Mutations in a minibinder designed against PurS

The target is the phosphoribosylformylglycinamidine synthase subunit PurS from Candidatus Bathyarchaeota.

Target sequence: MNSVTGSHIGGSAVDNAFAVEVLISNKVQARDPEGEVILNDLIHKEGYGSVTEVRTGKLLILKVEAQDEAHAKDLVFRLCNELRLYNPVAHAIRIEVRGKR

Starting binder sequence: MSKQMKELKKAKDELVQEVRDFIEENEDKLTEKEEEKLLDLAADVEYYFHAYVYASATRPEKDPEKIEQARINTLDAMEDLRDYVEELVENQ

This is the structural model for those sequences.
């Protein structure tokens, strides 16, 4: 029997694992109330007047087994929508692959 | 976070999520202006809740009146949002 079975000693599975970052934030045109409080009630009150805006978001980092980067990104996009990890009415998402991990 | 603040957070999170679900479920019935107002009122709820959290965390023992007012402001914003949702439902 050759190694065509695809079953691998753990190292081969790791070789096709990607770190995929998902940033979920309010849409650019929408208010970011937490950011507004941080800006107005903390940053500006401490004298950092040159900071003009604070935007907040949630970062998810997923380790994904896939055959390549494009498949990893597509899988994460689909699961984000299917599992409702963000609300497309109110949120924007950005999905980036950081590389193999 | 105090027990009172945790209870308010839960109520606030549920209301905001219900509004987002309402917008999603009624996308074809809501005007862009109505949706914008719903989201703006929800943003006001979030703003006052975060102000309550920060007021409670920074100097709680020195200004209990500001903390209580921030809590009341959050409740008032939630009532305004609920009232507008009810108005929209009645007009559909």
């Amino acid at each position: 029997m050759n190694s065509v079975t695809g079953s691998h000693i753990g190292g081969s599975a790791v070789d096709n694992a990607f770190a995929v970052e998902v940033l979920i934030s309010n849409k650019v045109q929408a208010r970011d109330p937490e950011g507004e409080v941080i800006l107005n009630d903390l940053i500006h009150k401490e004298g950092y007047g040159s900071v003009t805006e604070v935007r907040t978001g949630k970062l998810l980092i997923l380790k994904v087994e896939a055959q390549d980067e494009a498949h990893a990104k597509d899988l994460v996009f689909r699961l984000c929508n299917e599992l409702r990890l963000y609300n497309p009415v109110a949120h924007a998402i950005r999905i980036e692959v950081r590389g193999k991990r | 976070m105090s027990k009172q603040m945790k209870e308010l957070k839960k109520a606030k999170d549920e209301l905001v999520q219900e509004v987002r679900d309402f917008i999603e479920e009624n996308e074809d019935k809501l005007t862009e202006k109505e949706e914008e107002k719903l989201l703006d009122l929800a943003a006001d709820v979030e703003y006052y809740f975060h102000a309550y959290v920060y007021a409670s965390a920074t100097r709680p023992e020195k200004d209990p009146e500001k903390i209580e007012q921030a809590r009341i402001n959050t409740l008032d914003a939630m009532e305004d949002l609920r009232d507008y949702v009810e108005e929209l439902v009645e007009n559909q």

All structures and effects here come from comparing computer predictions, not from measurements.

What do Tyr47Asn and Ala51Gly do in the binder's second helix?

Prediction: The mutant is less likely to bind, by the model, than the template (the best design so far, here the starting binder). Neither is placed reliably on the target, so contacts cannot explain the difference.

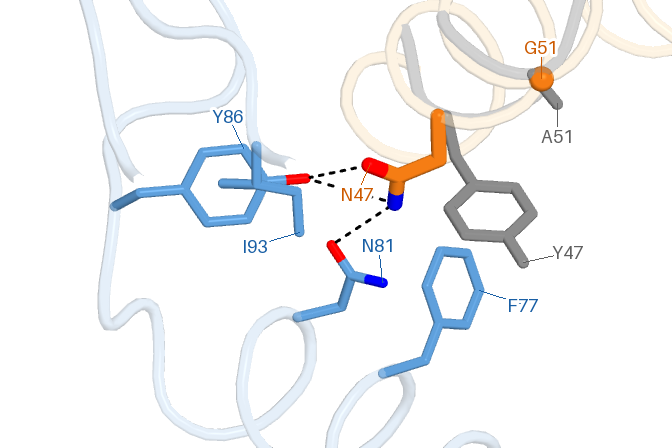
Tyr47Asn and Ala51Gly, overlaid near target Phe77 and Tyr86, with old side chains gray, new ones orange and target residues blue. The close-ups each come from a single predicted structure, whose polar contacts are dashed; the description keeps to bonds found in a majority of the models.

How do Glu35Asp and His50Asn fare in the same helix?

Prediction: Binding becomes less likely, by the model, and the template stays. There is still no trustworthy pose. Both new residues favor helices less than the old ones, which may contribute.

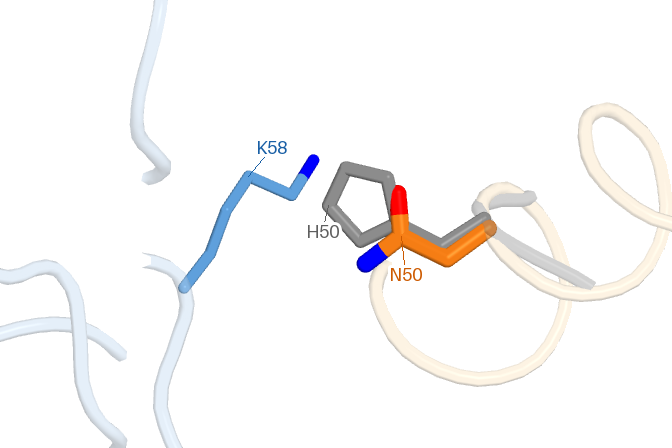
His50Asn, overlaid near target Lys58.

What happens with Tyr54Glu, further along that helix?

Prediction: Predicted affinity decreases. An aromatic ring gives way to an acid, but with the binder's placement uncertain, no particular contact can be blamed.

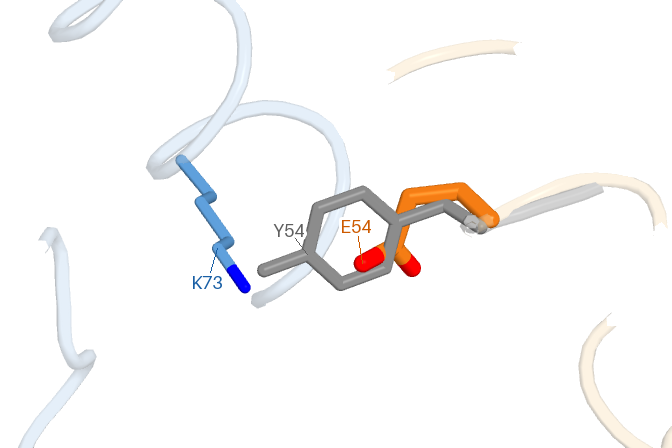
Tyr54Glu, overlaid near target Lys73.

What is the effect of Ala43Asp, also in the second helix?

Prediction: This mutant is predicted to bind more weakly and is set aside. A methyl group becomes a charged side chain, whose surroundings remain unknown without a dependable pose.

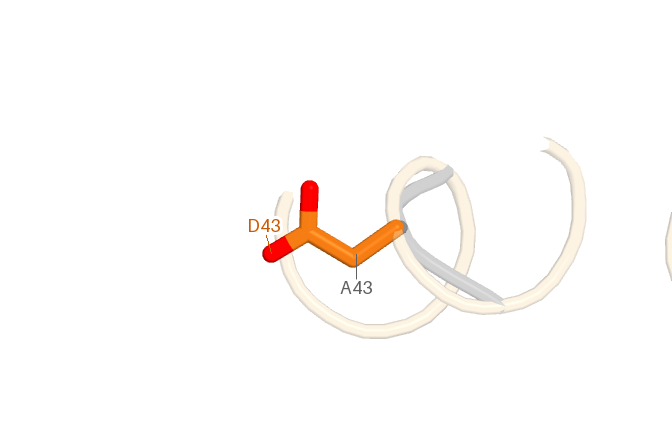
Ala43Asp, with no target residue near enough to draw.

What does His50Tyr do?

Prediction: The mutant is more likely to bind, by the model, and becomes the template. The binder now takes a definite position, with its Tyr50 against Pro33, Glu34 and Val37 on a target helix. The larger ring probably covers the nonpolar proline and valine better than histidine or asparagine can.

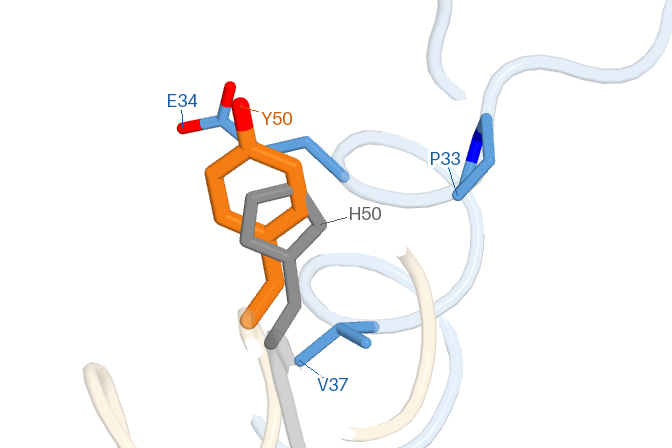
His50Tyr with target Pro33, Glu34 and Val37.

What if Ala43Asp is combined with Tyr47Lys?

Prediction: Predicted binding is far weaker. In the template, binder Ala43 rests against target Arg31, and binder Tyr47 against target Glu36 and Val37. The mutant has no reliable pose. Charges may disrupt this packing, though the two mutations cannot be separated here.

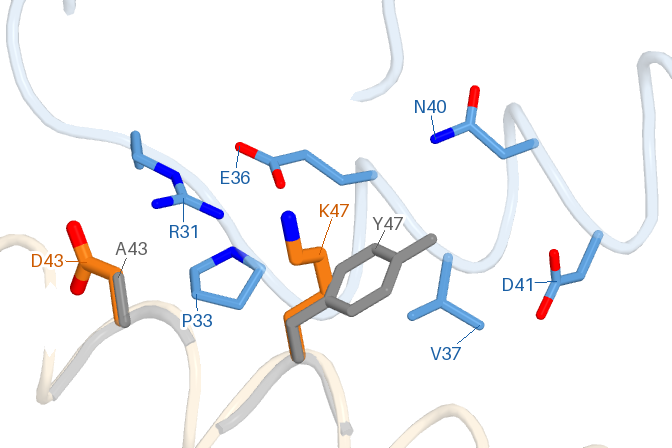
Ala43Asp and Tyr47Lys, overlaid near target Arg31, Glu36 and Val37.

How about Ala43Glu with Tyr54Ile?

Prediction: Predicted affinity decreases sharply, and the placement again becomes uncertain. The template's Tyr54 hydrogen-bonds to target Glu34 and lies against that residue, Val37, Ile38 and Leu42. Isoleucine is nonpolar but lacks both ring and hydroxyl. That may explain the loss, although binder Glu43 could share the blame.

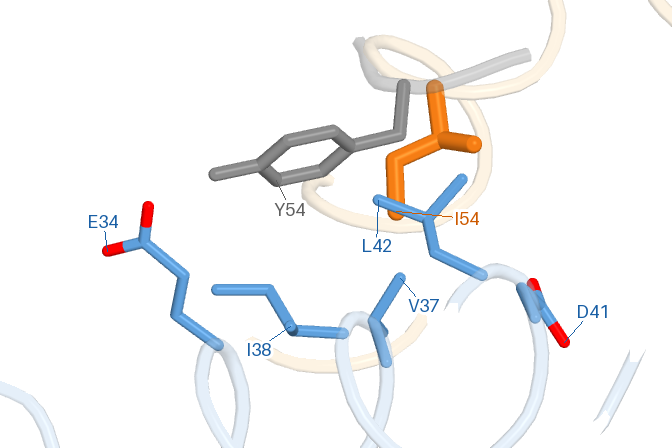
Tyr54Ile, overlaid near target Glu34, Val37, Ile38 and Leu42.

What comes of a different ring, Tyr54His?

Prediction: The mutant is less likely to bind, by the model, and has no settled pose. Histidine is smaller and more polar, so it probably cannot both reach target Glu34 and cover the neighboring nonpolar patch. The binder keeps Tyr54.

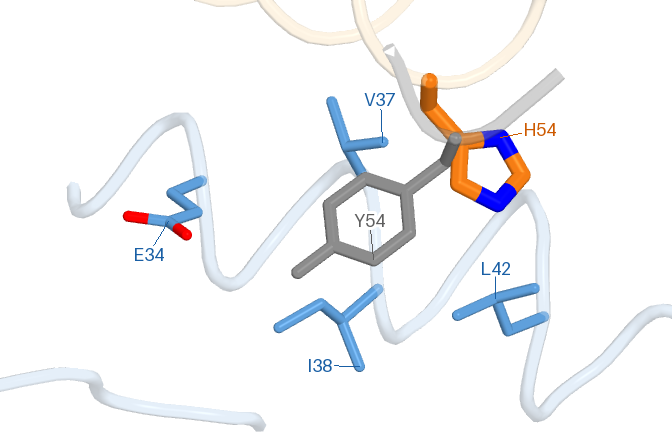
Tyr54His with target Glu34, Val37, Ile38 and Leu42.

What does Arg20Trp do in the binder's first helix?

Prediction: The mutant is predicted to bind much more tightly and becomes the template. Binder Arg20 has no consistent partner, whereas Trp20 lies against target Asn87, Val89, Ala90 and His91, where a loop leads into a strand. Binder Ile23 also gains contact with target Val89. The broad indole ring seems to anchor the binder at a second patch.

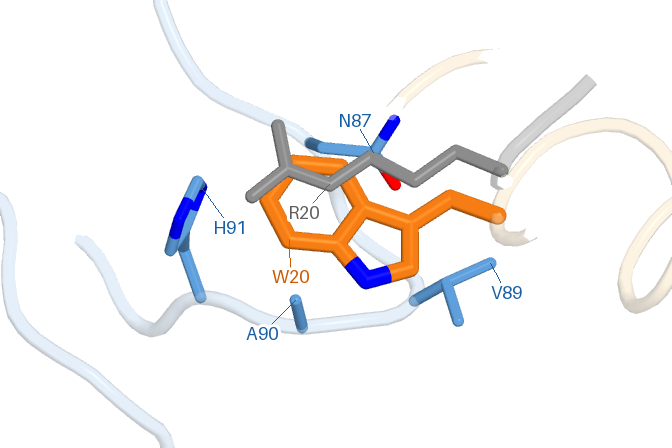
Arg20Trp with target Asn87, Val89, Ala90 and His91.

And a tryptophan in the second helix, Ala43Trp?

Prediction: Predicted binding is weaker. The new ring touches target Ala30 and Pro33 as well as Arg31, but the salt bridge from binder Asp40 to target Arg31 disappears. The bulk may displace that arginine, costing more than the added packing returns.

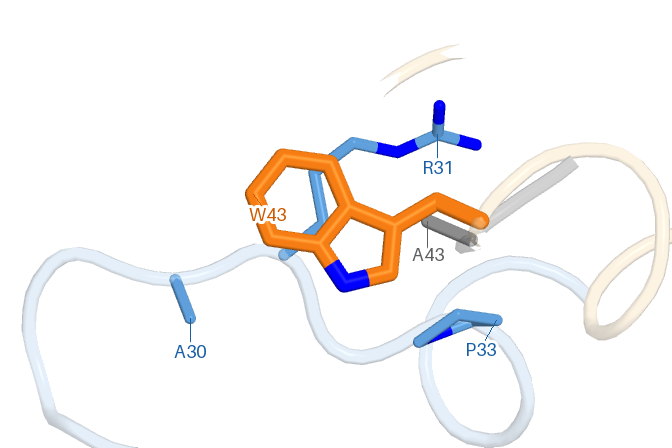
Ala43Trp with target Ala30, Arg31 and Pro33.

What follows from Glu46Val and Tyr47Met together?

Prediction: Predicted affinity decreases. Binder Val46 touches target Pro33, as the glutamate does in the template. Binder Met47 also meets that proline, giving up the tyrosine's contacts with target Glu36 and Val37. This lost packing is a plausible cause, but neither mutation is tested alone.

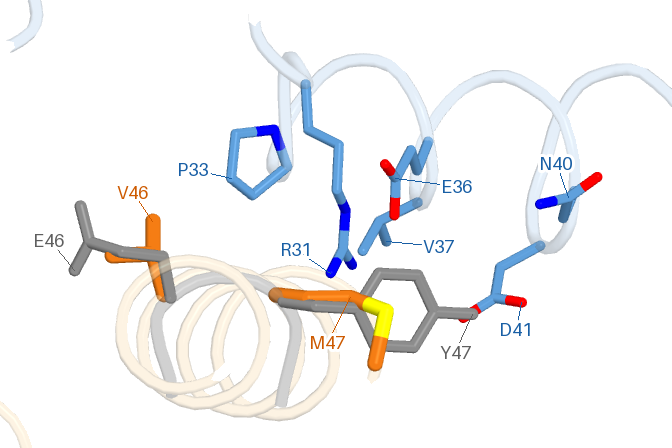
Glu46Val and Tyr47Met with target Pro33, Glu36 and Val37.

What happens with Gln17Trp in the first helix and Ala51Arg in the second?

Prediction: Predicted affinity increases, and both mutations enter the template. Binder Gln17 only grazes target Asn87, while Trp17 settles against Arg84, Tyr86 and Asn87 in the target loop. Binder Ala51 hardly reaches target Val37 and Asp41, while Arg51 presses against the valine and forms a salt bridge with the aspartate. Binder Asp21 also gains a hydrogen bond to target Asn87. Either mutation, or both, could account for the gain.

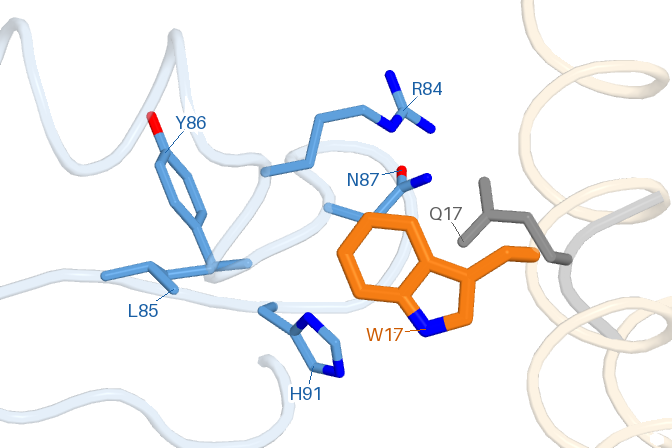
Gln17Trp with target Arg84, Tyr86 and Asn87.

How does Tyr50Leu compare?

Prediction: It is predicted to bind more weakly. Leucine keeps contact with target Glu34 but trades target Val37 for Pro33, and binder Asp21 loses its hydrogen bond to target Asn87. Nonpolar character alone appears insufficient here, and a flat ring may fit better.

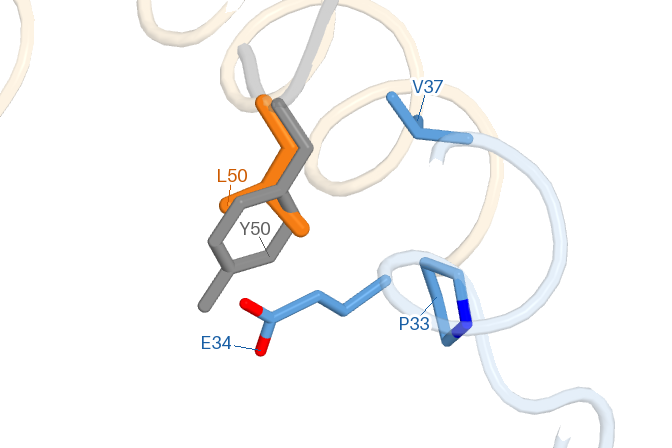
Tyr50Leu with target Pro33, Glu34 and Val37.

What do Trp17Asn and Trp20Arg do together?

Prediction: Predicted binding is much weaker. Binder Asn17 finds no steady partner, and binder Arg20 touches target Asn87 and Ala90 but misses Val89 and His91. The hydrogen bond from binder Asp21 to target Asn87 goes too. This patch apparently prefers broad rings to these polar side chains.

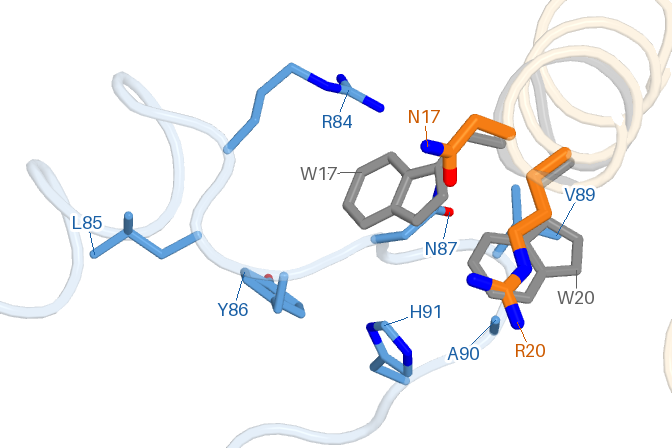
Trp17Asn and Trp20Arg with target Arg84, Tyr86, Asn87, Val89 and His91.

What about Tyr50Thr with Arg59Asp, which sits in a binder loop?

Prediction: Predicted affinity decreases. Binder Thr50 still touches target Glu34 and Val37. Binder Arg59 only brushes target Glu46, while Asp59 forms a salt bridge with target Lys45. These contacts do not explain the decline, though threonine may cover less surface than tyrosine.

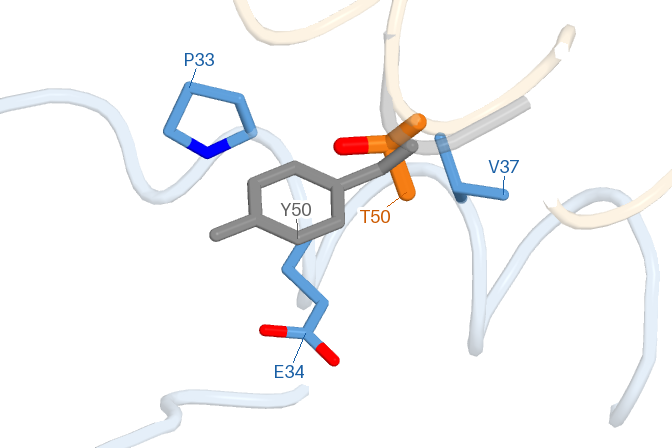
Tyr50Thr with target Pro33, Glu34 and Val37.

What does the charge reversal Glu24Arg do in the first helix?

Prediction: Predicted binding is about the same, so the template keeps Glu24. Arginine rests against target Val89, which glutamate scarcely reaches, but the added contact brings no clear benefit.

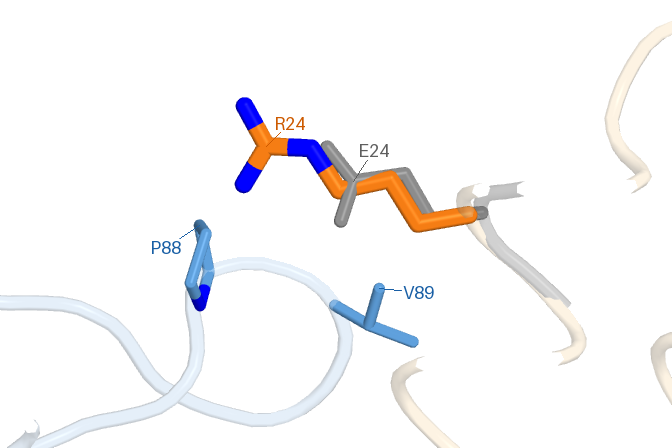
Glu24Arg with target Pro88 and Val89.

How do Tyr47Arg and Tyr50Phe fare together?

Prediction: Predicted affinity is essentially unchanged, and the template stays. Binder Phe50 retains contact with target Glu34 and Val37, suggesting the hydroxyl is dispensable. Binder Arg47 forms a salt bridge with target Glu36 but approaches the positive charge of target Arg31, and binder residues 47 and 51 both lose their packing against target Val37. Gains and losses may cancel.

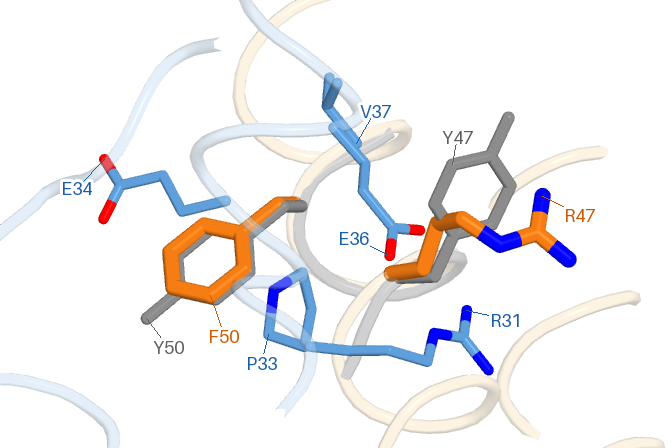
Tyr47Arg and Tyr50Phe with target Arg31, Glu34, Glu36 and Val37.

The best design carries Gln17Trp, Arg20Trp, His50Tyr and Ala51Arg. It has a confidently modelled interface and is far more likely to bind, by the model, than the starting binder.

Final sequence: MSKQMKELKKAKDELVWEVWDFIEENEDKLTEKEEEKLLDLAADVEYYFYRYVYASATRPEKDPEKIEQARINTLDAMEDLRDYVEELVENQ

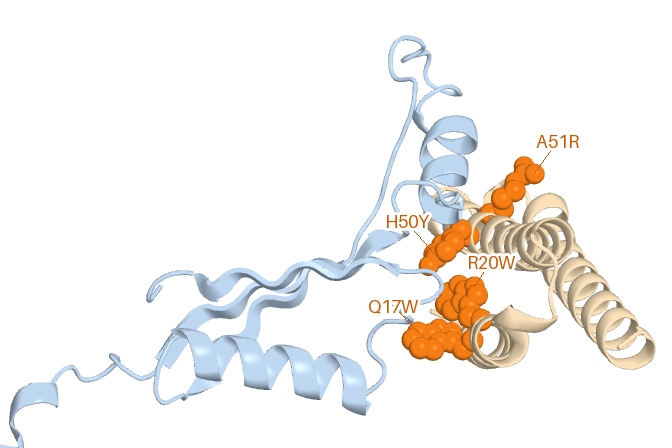
The whole complex, with the target pale blue, the binder pale orange and side chains that differ from the start as orange spheres.

What does this target want from a binder?

The predictions favor aromatic packing on two patches. The target stretch from Arg84 to His91 suits tryptophan at binder position 20 and probably at 17, supported by binder Asp21 and Ile23. The target's helical surface from Pro33 to Leu42 suits tyrosine, or perhaps phenylalanine, at binder position 50, and tyrosine at 54, where it both packs and hydrogen-bonds. Binder Tyr47 adds packing, though arginine is tolerated there alongside Phe50.

Around these rings, the modelled interface pairs opposite charges: binder Asp40 and Asp44 with target Arg31, binder Asp21 with target Arg84, and binder Arg51 with target Asp41. The benefit of Arg51 is never separated from that of Trp17.

On the binder, the predictions argue against bulky or acidic replacements for Ala43, smaller side chains at 50 or 54, and exchanging both tryptophans for polar residues. An extra contact or salt bridge does not guarantee stronger predicted binding, especially when an existing interaction is lost with it.